User: The target is a cation transporter from Thermaceae, possibly just one domain of it: MTPETSIRVGYLAVSGLTCADCAEEVQEALLEAEGVRMAAVFPEEGLAAVAYAPKITRRANLLLLVKAAAITHGRDYQAGWMGSRRMLGGEE

The starting binder is this nanobody: QVQLQESGGGLVQAGDSLRLSCTTSGSGSNVEVYGWFRQAPGEEREFGASILRNGNARYADSVKGRFTISRDNAKNTVYLQMNSLKAEDTAVYYCAAISYDGGASYEDLVYWGQGTQVTVSS

Structure prediction before any mutation:
């Protein structure tokens, strides 16, 4: 297990989540990135949150994974970066 | 507001099994993803496992094959079954969750428990 000293939570605006499976498709796509530890999608709010290691996975890669999932599944959804914050166990 | 409470930690011998639980309460208890992290003395907190609402799970290499994460959505509870425990598994184990409770702040999406001590002796 590799120590993770700079895990961040990234927030994404996600639009076009109009199908029953769209939220799960986006969630699974984000989790394909090697540095992503947790991911959740909130379709009613048009939001996703991703806990990730930025030294392993960059925000641009996360956005590309959502775009690739849309192409693979024949969907129109897309994501944009809203920002990020540090995520440390036991918040200090 | 989501609150997490771990339980099930304790002192065990090498080779033993132990099951940790983490119960979610408060608004937003329909948790999208749970995680278990651990922190040994003098070490940084590290990822152990995570589980999606649909039951799909991920594991760190160091625990794969020995630990199993599971969840009971009806009870708002996530579990960590730890088998074949080693002294190196001694740590404080933390439950984490990502959930949305309708609040105005995106900071409210990530929640942590207070941790439970697991000590493995020979």
């Amino acid at each position: 297990m590799t120590p993770e000293t700079s895990i961040r939570v990234g927030y994404l605006a996600v639009s076009g989540l109009t199908c029953a499976d769209c939220a799960e498709e986006v969630q699974e796509a984000l989790l394909e990135a090697e540095g992503v530890r947790m991911a959740a999608v909130f379709p009613e709010e048009g939001l996703a949150a991703v806990a990730y290691a930025p030294k392993i996975t960059r925000r641009a890669n996360l956005l590309l994974l959502v775009k690739a999932a849309a192409i693979t599944h024949g969907r129109d959804y897309q994501a944009g970066w809203m920002g990020s914050r540090r995520m440390l166990g036991g918040e200090e | 507001q989501v609150q997490l409470q771990e339980s099930g930690g304790g002192l065990v011998q090498a080779g033993d099994s132990l099951r940790l639980s983490c119960t979610t309460s408060g608004s937003g208890s329909n948790v999208e993803v749970y995680g278990w992290f651990r922190q040994a003395p003098g070490e940084e907190r590290e990822f152990g496992a995570s589980i999606l609402r649909n039951g799909n799970a991920r594991y760190a290499d160091s625990v794969k094959g020995r630990f199993t994460i599971s969840r009971d959505n009806a009870k708002n509870t996530v579990y960590l079954q730890m088998n074949s425990l080693k002294a190196e598994d001694t740590a404080v184990y933390y439950c984490a969750a990502i959930s949305y409770d309708g609040g105005a702040s995106y900071e409210d999406l990530v929640y942590w428990g207070q941790g439970t001590q697991v000590t493995v002796s020979s």

Where does it sit?

Model: It covers the target's strands around Tyr11, Met38 and Phe42, and the helix carrying Gln27 and Leu31. Numbering is sequential along each chain, without an antibody scheme. The structures, and every verdict on whether binding rises, falls or holds, come from computation rather than measurement. Each mutant is built on and compared with the reference, the best design so far.

User: What does G35K do in CDR1?

Model: The predicted effect is negative. Gly35 grazes the target's Met38, whereas the lysine mutant adopts another pose, with Lys35 just brushing target Glu32, Ala69 and Thr72. The original arrangement probably lacks room for lysine.

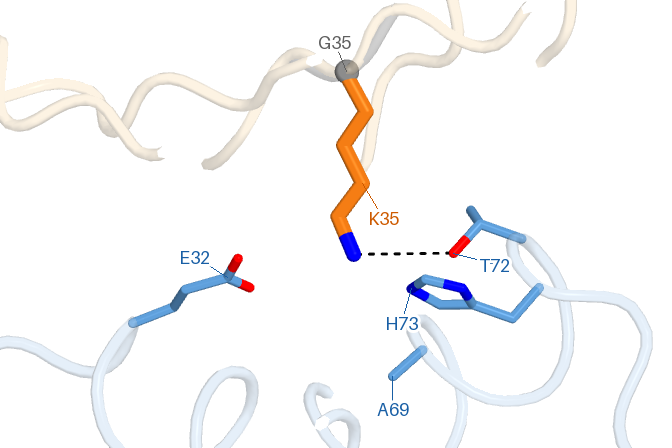
G35K near target Glu32, Ala69 and Thr72, with the old binder laid onto the new pose; the old side chain is gray, the new one orange and target residues blue. Dashes in these pictures mark polar contacts in a single prediction; a bond that most other predictions lack is treated as absent in the text.

User: And S99P, in CDR3?

Model: It scores far below the reference and has no reliable pose. Ser99 hardly touches target Phe42, so proline may act by distorting the loop.

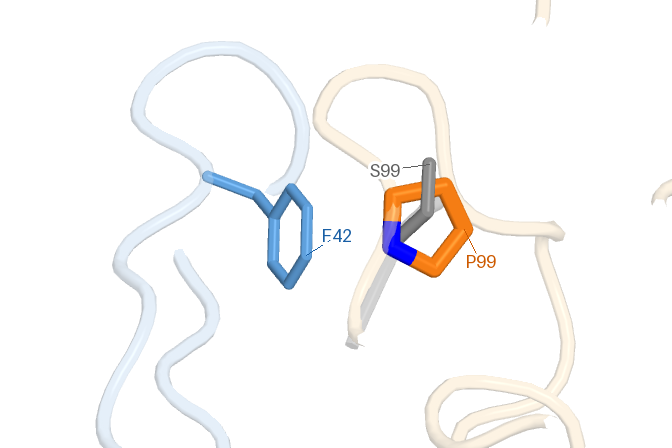
S99P beside target Phe42.

User: What about G35F with S99G?

Model: This mutant is far inferior by the score. Light contacts with target Met38 and Phe42 give way to an uncertain placement. A bulky ring or a floppier loop could be responsible.

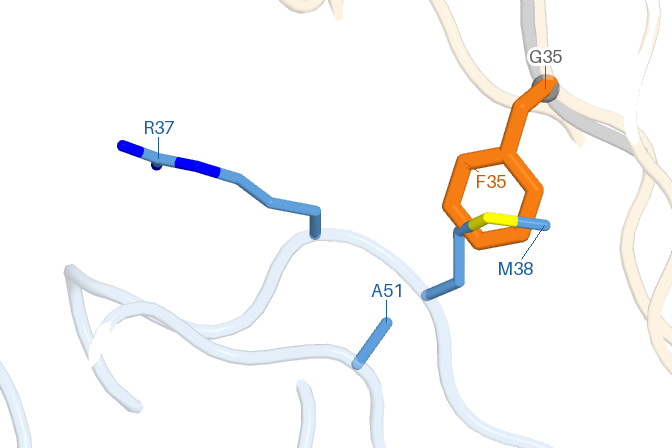
G35F laid onto the earlier pose, near target Arg37, Met38 and Ala51.

User: How does S50W fare in CDR2?

Model: The predicted effect is strongly negative. Ser50 hydrogen-bonds to the backbone of target Arg37, and with tryptophan no dependable pose emerges. The large ring probably cannot fit so close to the strand.

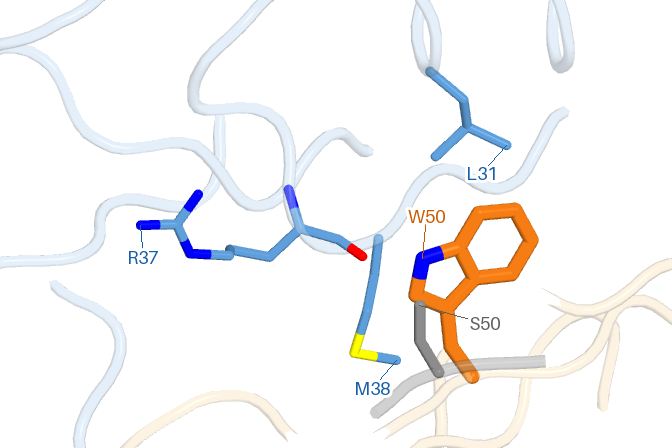
S50W near target Leu31, Arg37 and Met38.

User: What happens with E107R in CDR3?

Model: It scores above the reference and replaces it. Glu107 only skims target Tyr11 and Arg85; Arg107 packs against Arg85 and hydrogen-bonds to it through its own backbone. The binder's Tyr106 loses target Leu47. Charge attraction cannot explain pairing two arginines, so a better-seated loop may be the cause.

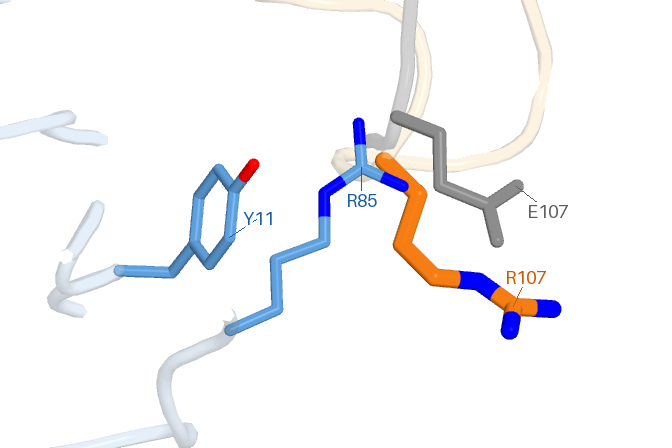
E107R beside target Tyr11 and Arg85.

User: And Y106M next door?

Model: The score is about level, so tyrosine stays. Methionine covers the same target residues, Tyr11 and Met82, suggesting that this patch does not require a ring.

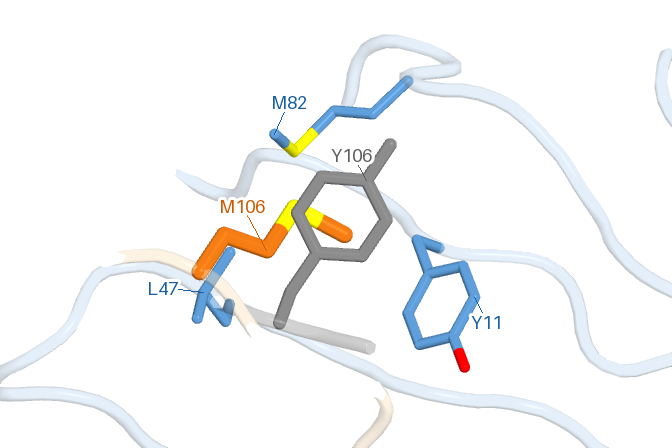
Y106M near target Tyr11, Leu47 and Met82.

User: What about G35M with S50R?

Model: The pair scores far below the reference. Serine's bond to the target's Arg37 backbone is gone, and the binder cannot be placed reliably. Both mutations enlarge small residues, so either could crowd the interface.

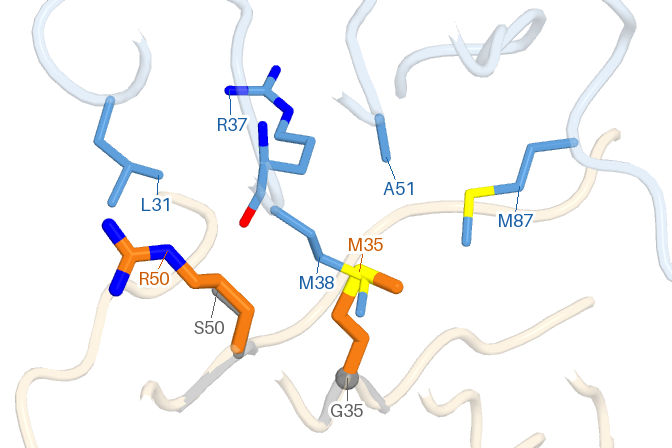
S50R and G35M laid onto the earlier pose, near target Leu31, Arg37 and Met38.

User: What does V33Y do in CDR1?

Model: Its predicted effect is strongly negative. Valine rests on target Met38, while tyrosine also reaches Leu31 and Ala39. Other contacts appear, but the binder's Leu52 loses target Leu31 and its Val110 loses target Met87. The ring may disturb the surrounding fit.

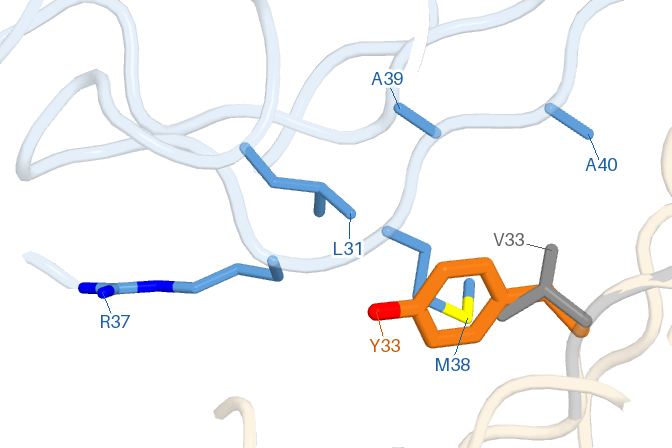
V33Y near target Leu31, Met38 and Ala39.

User: And V33N with S50K?

Model: That is far inferior by the score, with no trustworthy pose. It puts a polar group where valine meets target Met38, and a long cation where serine bonds to target Arg37. Their effects cannot be separated.

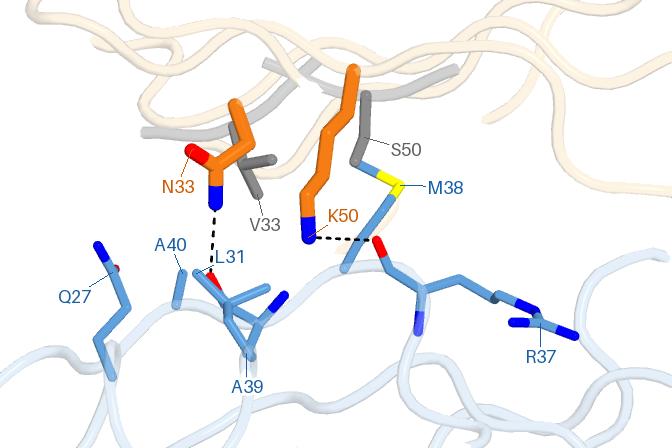
V33N and S50K near target Leu31, Arg37 and Met38.

User: How does Y106L compare?

Model: The predicted effect is neutral, and tyrosine is retained. Leucine keeps target Met82 and trades Tyr11 for Leu47, apparently an equivalent way to cover this hydrophobic patch.

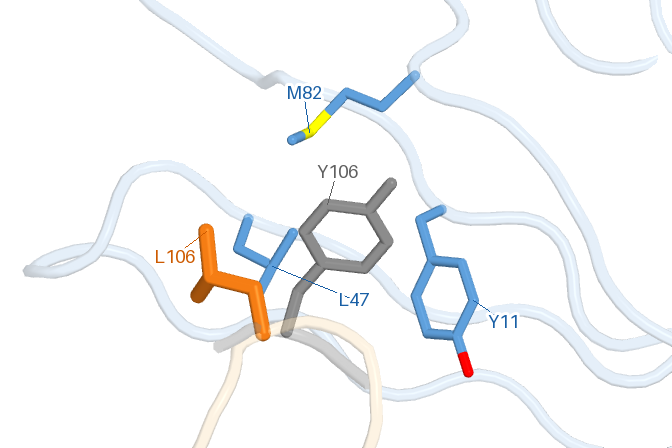
Y106L near target Tyr11, Leu47 and Met82.

User: What about E32D in CDR1, with S99V?

Model: The mutant roughly ties with the reference and is not kept. Asp32 preserves packing on target Ala40 and Phe42 and adds a hydrogen bond to Gln27, while Val99, like serine, only grazes Phe42. The added bond brings the pair no evident gain.

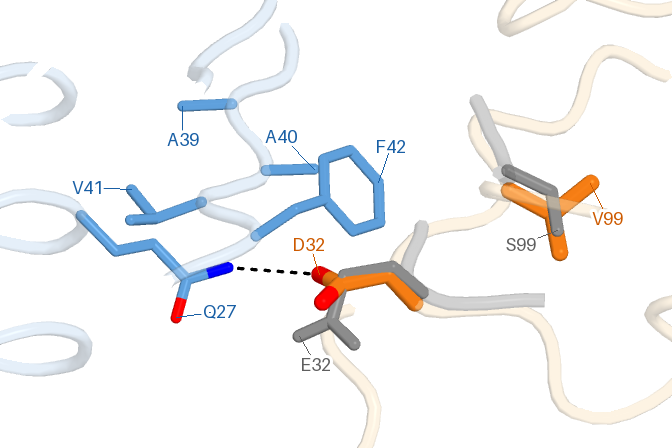
E32D and S99V near target Gln27, Ala40 and Phe42.

User: And Y100K with R107W, both in CDR3?

Model: The score barely moves, so the reference stands. Lys100 lies against target Phe42 and Glu45, as tyrosine does. Trp107 keeps the backbone bond to target Arg85, adds one to Tyr11, and packs on Tyr11 and Gly83. Both positions seem tolerant, though opposing effects could cancel.

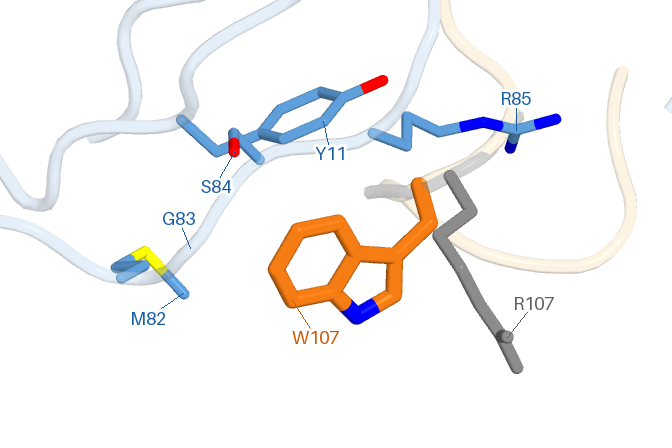
R107W near target Tyr11, Gly83 and Arg85.

User: What does L52R do in CDR2?

Model: The predicted effect is neutral, and it is not adopted. Arginine retains leucine's packing on target Gln27 and Leu31, adding a hydrogen bond to Gln27 and salt bridges to Glu24 and Glu28. The cost of stripping water from these charges may offset the gain.

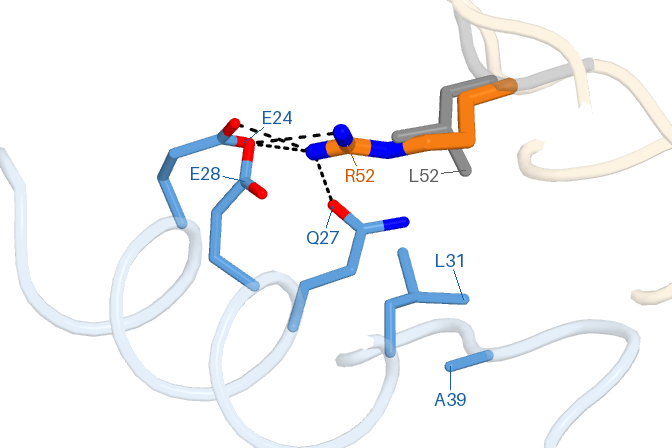
L52R near target Glu24, Gln27, Glu28 and Leu31.

User: And Y100F?

Model: It scores about the same, leaving the reference unchanged. Phenylalanine also packs on target Phe42 and Glu45, so the hydroxyl seems dispensable.

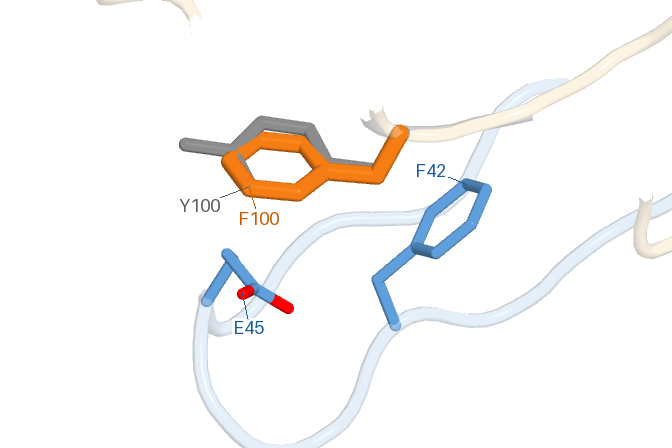
Y100F beside target Phe42 and Glu45.

User: How about L52N?

Model: It is superior by the score and becomes the reference. Asparagine gives up leucine's contact with target Leu31 but hydrogen-bonds to Gln27 and the Ala39 backbone. The binder's Asn54 gains a bond to target Glu24 and its Tyr106 regains Leu47, while its Leu109 leaves Phe42. A short amide seems suited to linking the target's helix and strand.

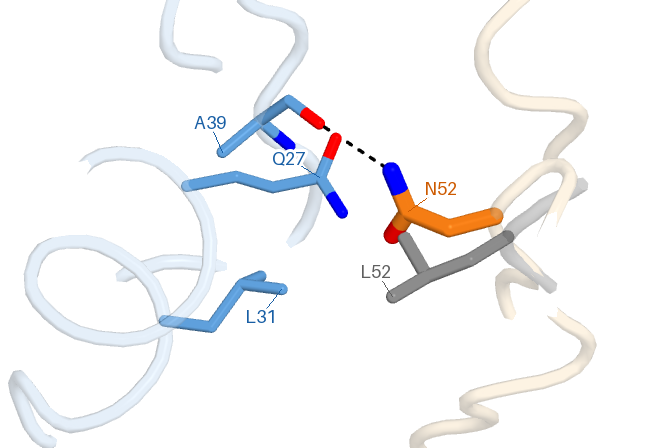
L52N near target Gln27, Leu31 and Ala39.

User: What does R107K do?

Model: The predicted effect is negligible, so arginine stays. In this reference, the Arg107 backbone bonds to target Tyr11 and Arg85, which lysine hardly touches. Those bonds therefore seem not to explain the earlier gain; removing glutamate may matter more.

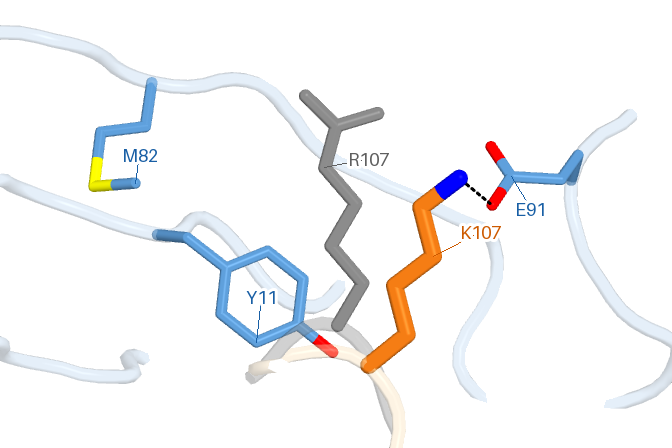
R107K near target Tyr11, Met82 and Glu91.

User: And N56R with R58K, in CDR2?

Model: The predicted effect is positive, making this the new reference. Asn56 only brushes target Leu31, whereas Arg56 packs on Leu31 and Glu28 and forms a salt bridge with Glu28. Lys58 keeps arginine's packing on target Leu31 and its bonds to the Leu31 and Val36 backbone, adding one to Ala33. Cations plausibly suit this acidic helix and the carbonyls at its end, but neither mutation can be credited alone.

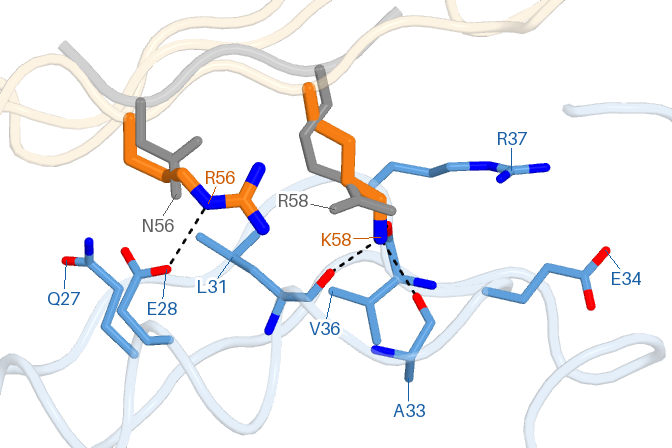
N56R and R58K near target Glu28, Leu31, Ala33 and Val36.

User: What about V33I with S99G?

Model: It scores far below the reference. Ile33 still meets target Met38 and Gly99 still grazes Phe42, but the binder's Asn52 loses Gln27 and Ala39, bonding instead to target Glu28, whose backbone Arg56 also engages. Extra bulk or loop flexibility might cause this shift.

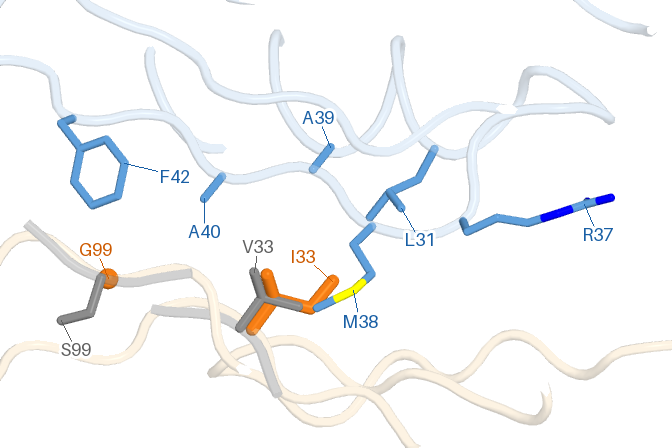
V33I and S99G near target Met38, Ala39 and Phe42.

User: Which design comes out best overall?

Model: The one carrying E107R, L52N, N56R and R58K, which scores far above the start and has a confidently predicted interface: QVQLQESGGGLVQAGDSLRLSCTTSGSGSNVEVYGWFRQAPGEEREFGASINRNGRAKYADSVKGRFTISRDNAKNTVYLQMNSLKAEDTAVYYCAAISYDGGASYRDLVYWGQGTQVTVSS

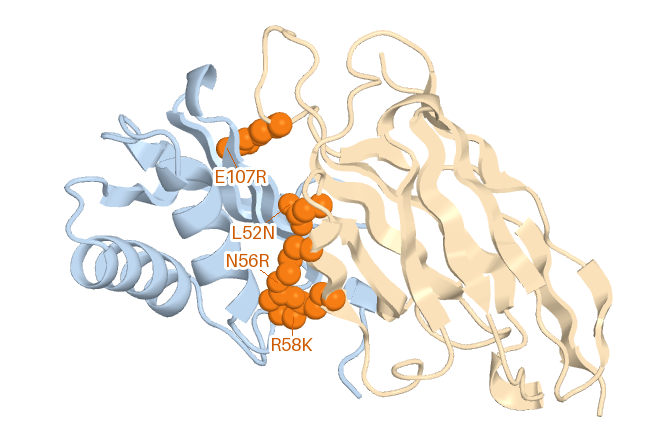
The final complex, with the target pale blue, the binder pale orange and side chains that differ from the start as orange spheres.

User: So what does this target want from a binder?

Model: The predictions favor a close-fitting core, with binder Val33, Phe37 and Ile98 on target Met38, Gly35 left small, and Ser50 bonded to the target's Arg37 backbone. Every mutant enlarging position 33, 35 or 50 scores lower, though several carry a second mutation.

Along the target's helix, they favor polar CDR2 residues: Asn52 linking Gln27 and Ala39, Asn54 facing Glu24, and the pair of Arg56 at Glu28 and Lys58 at the helix end.

CDR3 is more permissive. Binder position 106 accepts tyrosine, methionine or leucine near target Met82, position 100 accepts either tested aromatic ring on Phe42, and position 107 fares better with arginine than glutamate, with lysine comparable. Proline at 99 is best avoided, and glycine there is suspect, although it only appears alongside other mutations. Extra contacts alone do not guarantee stronger predicted binding.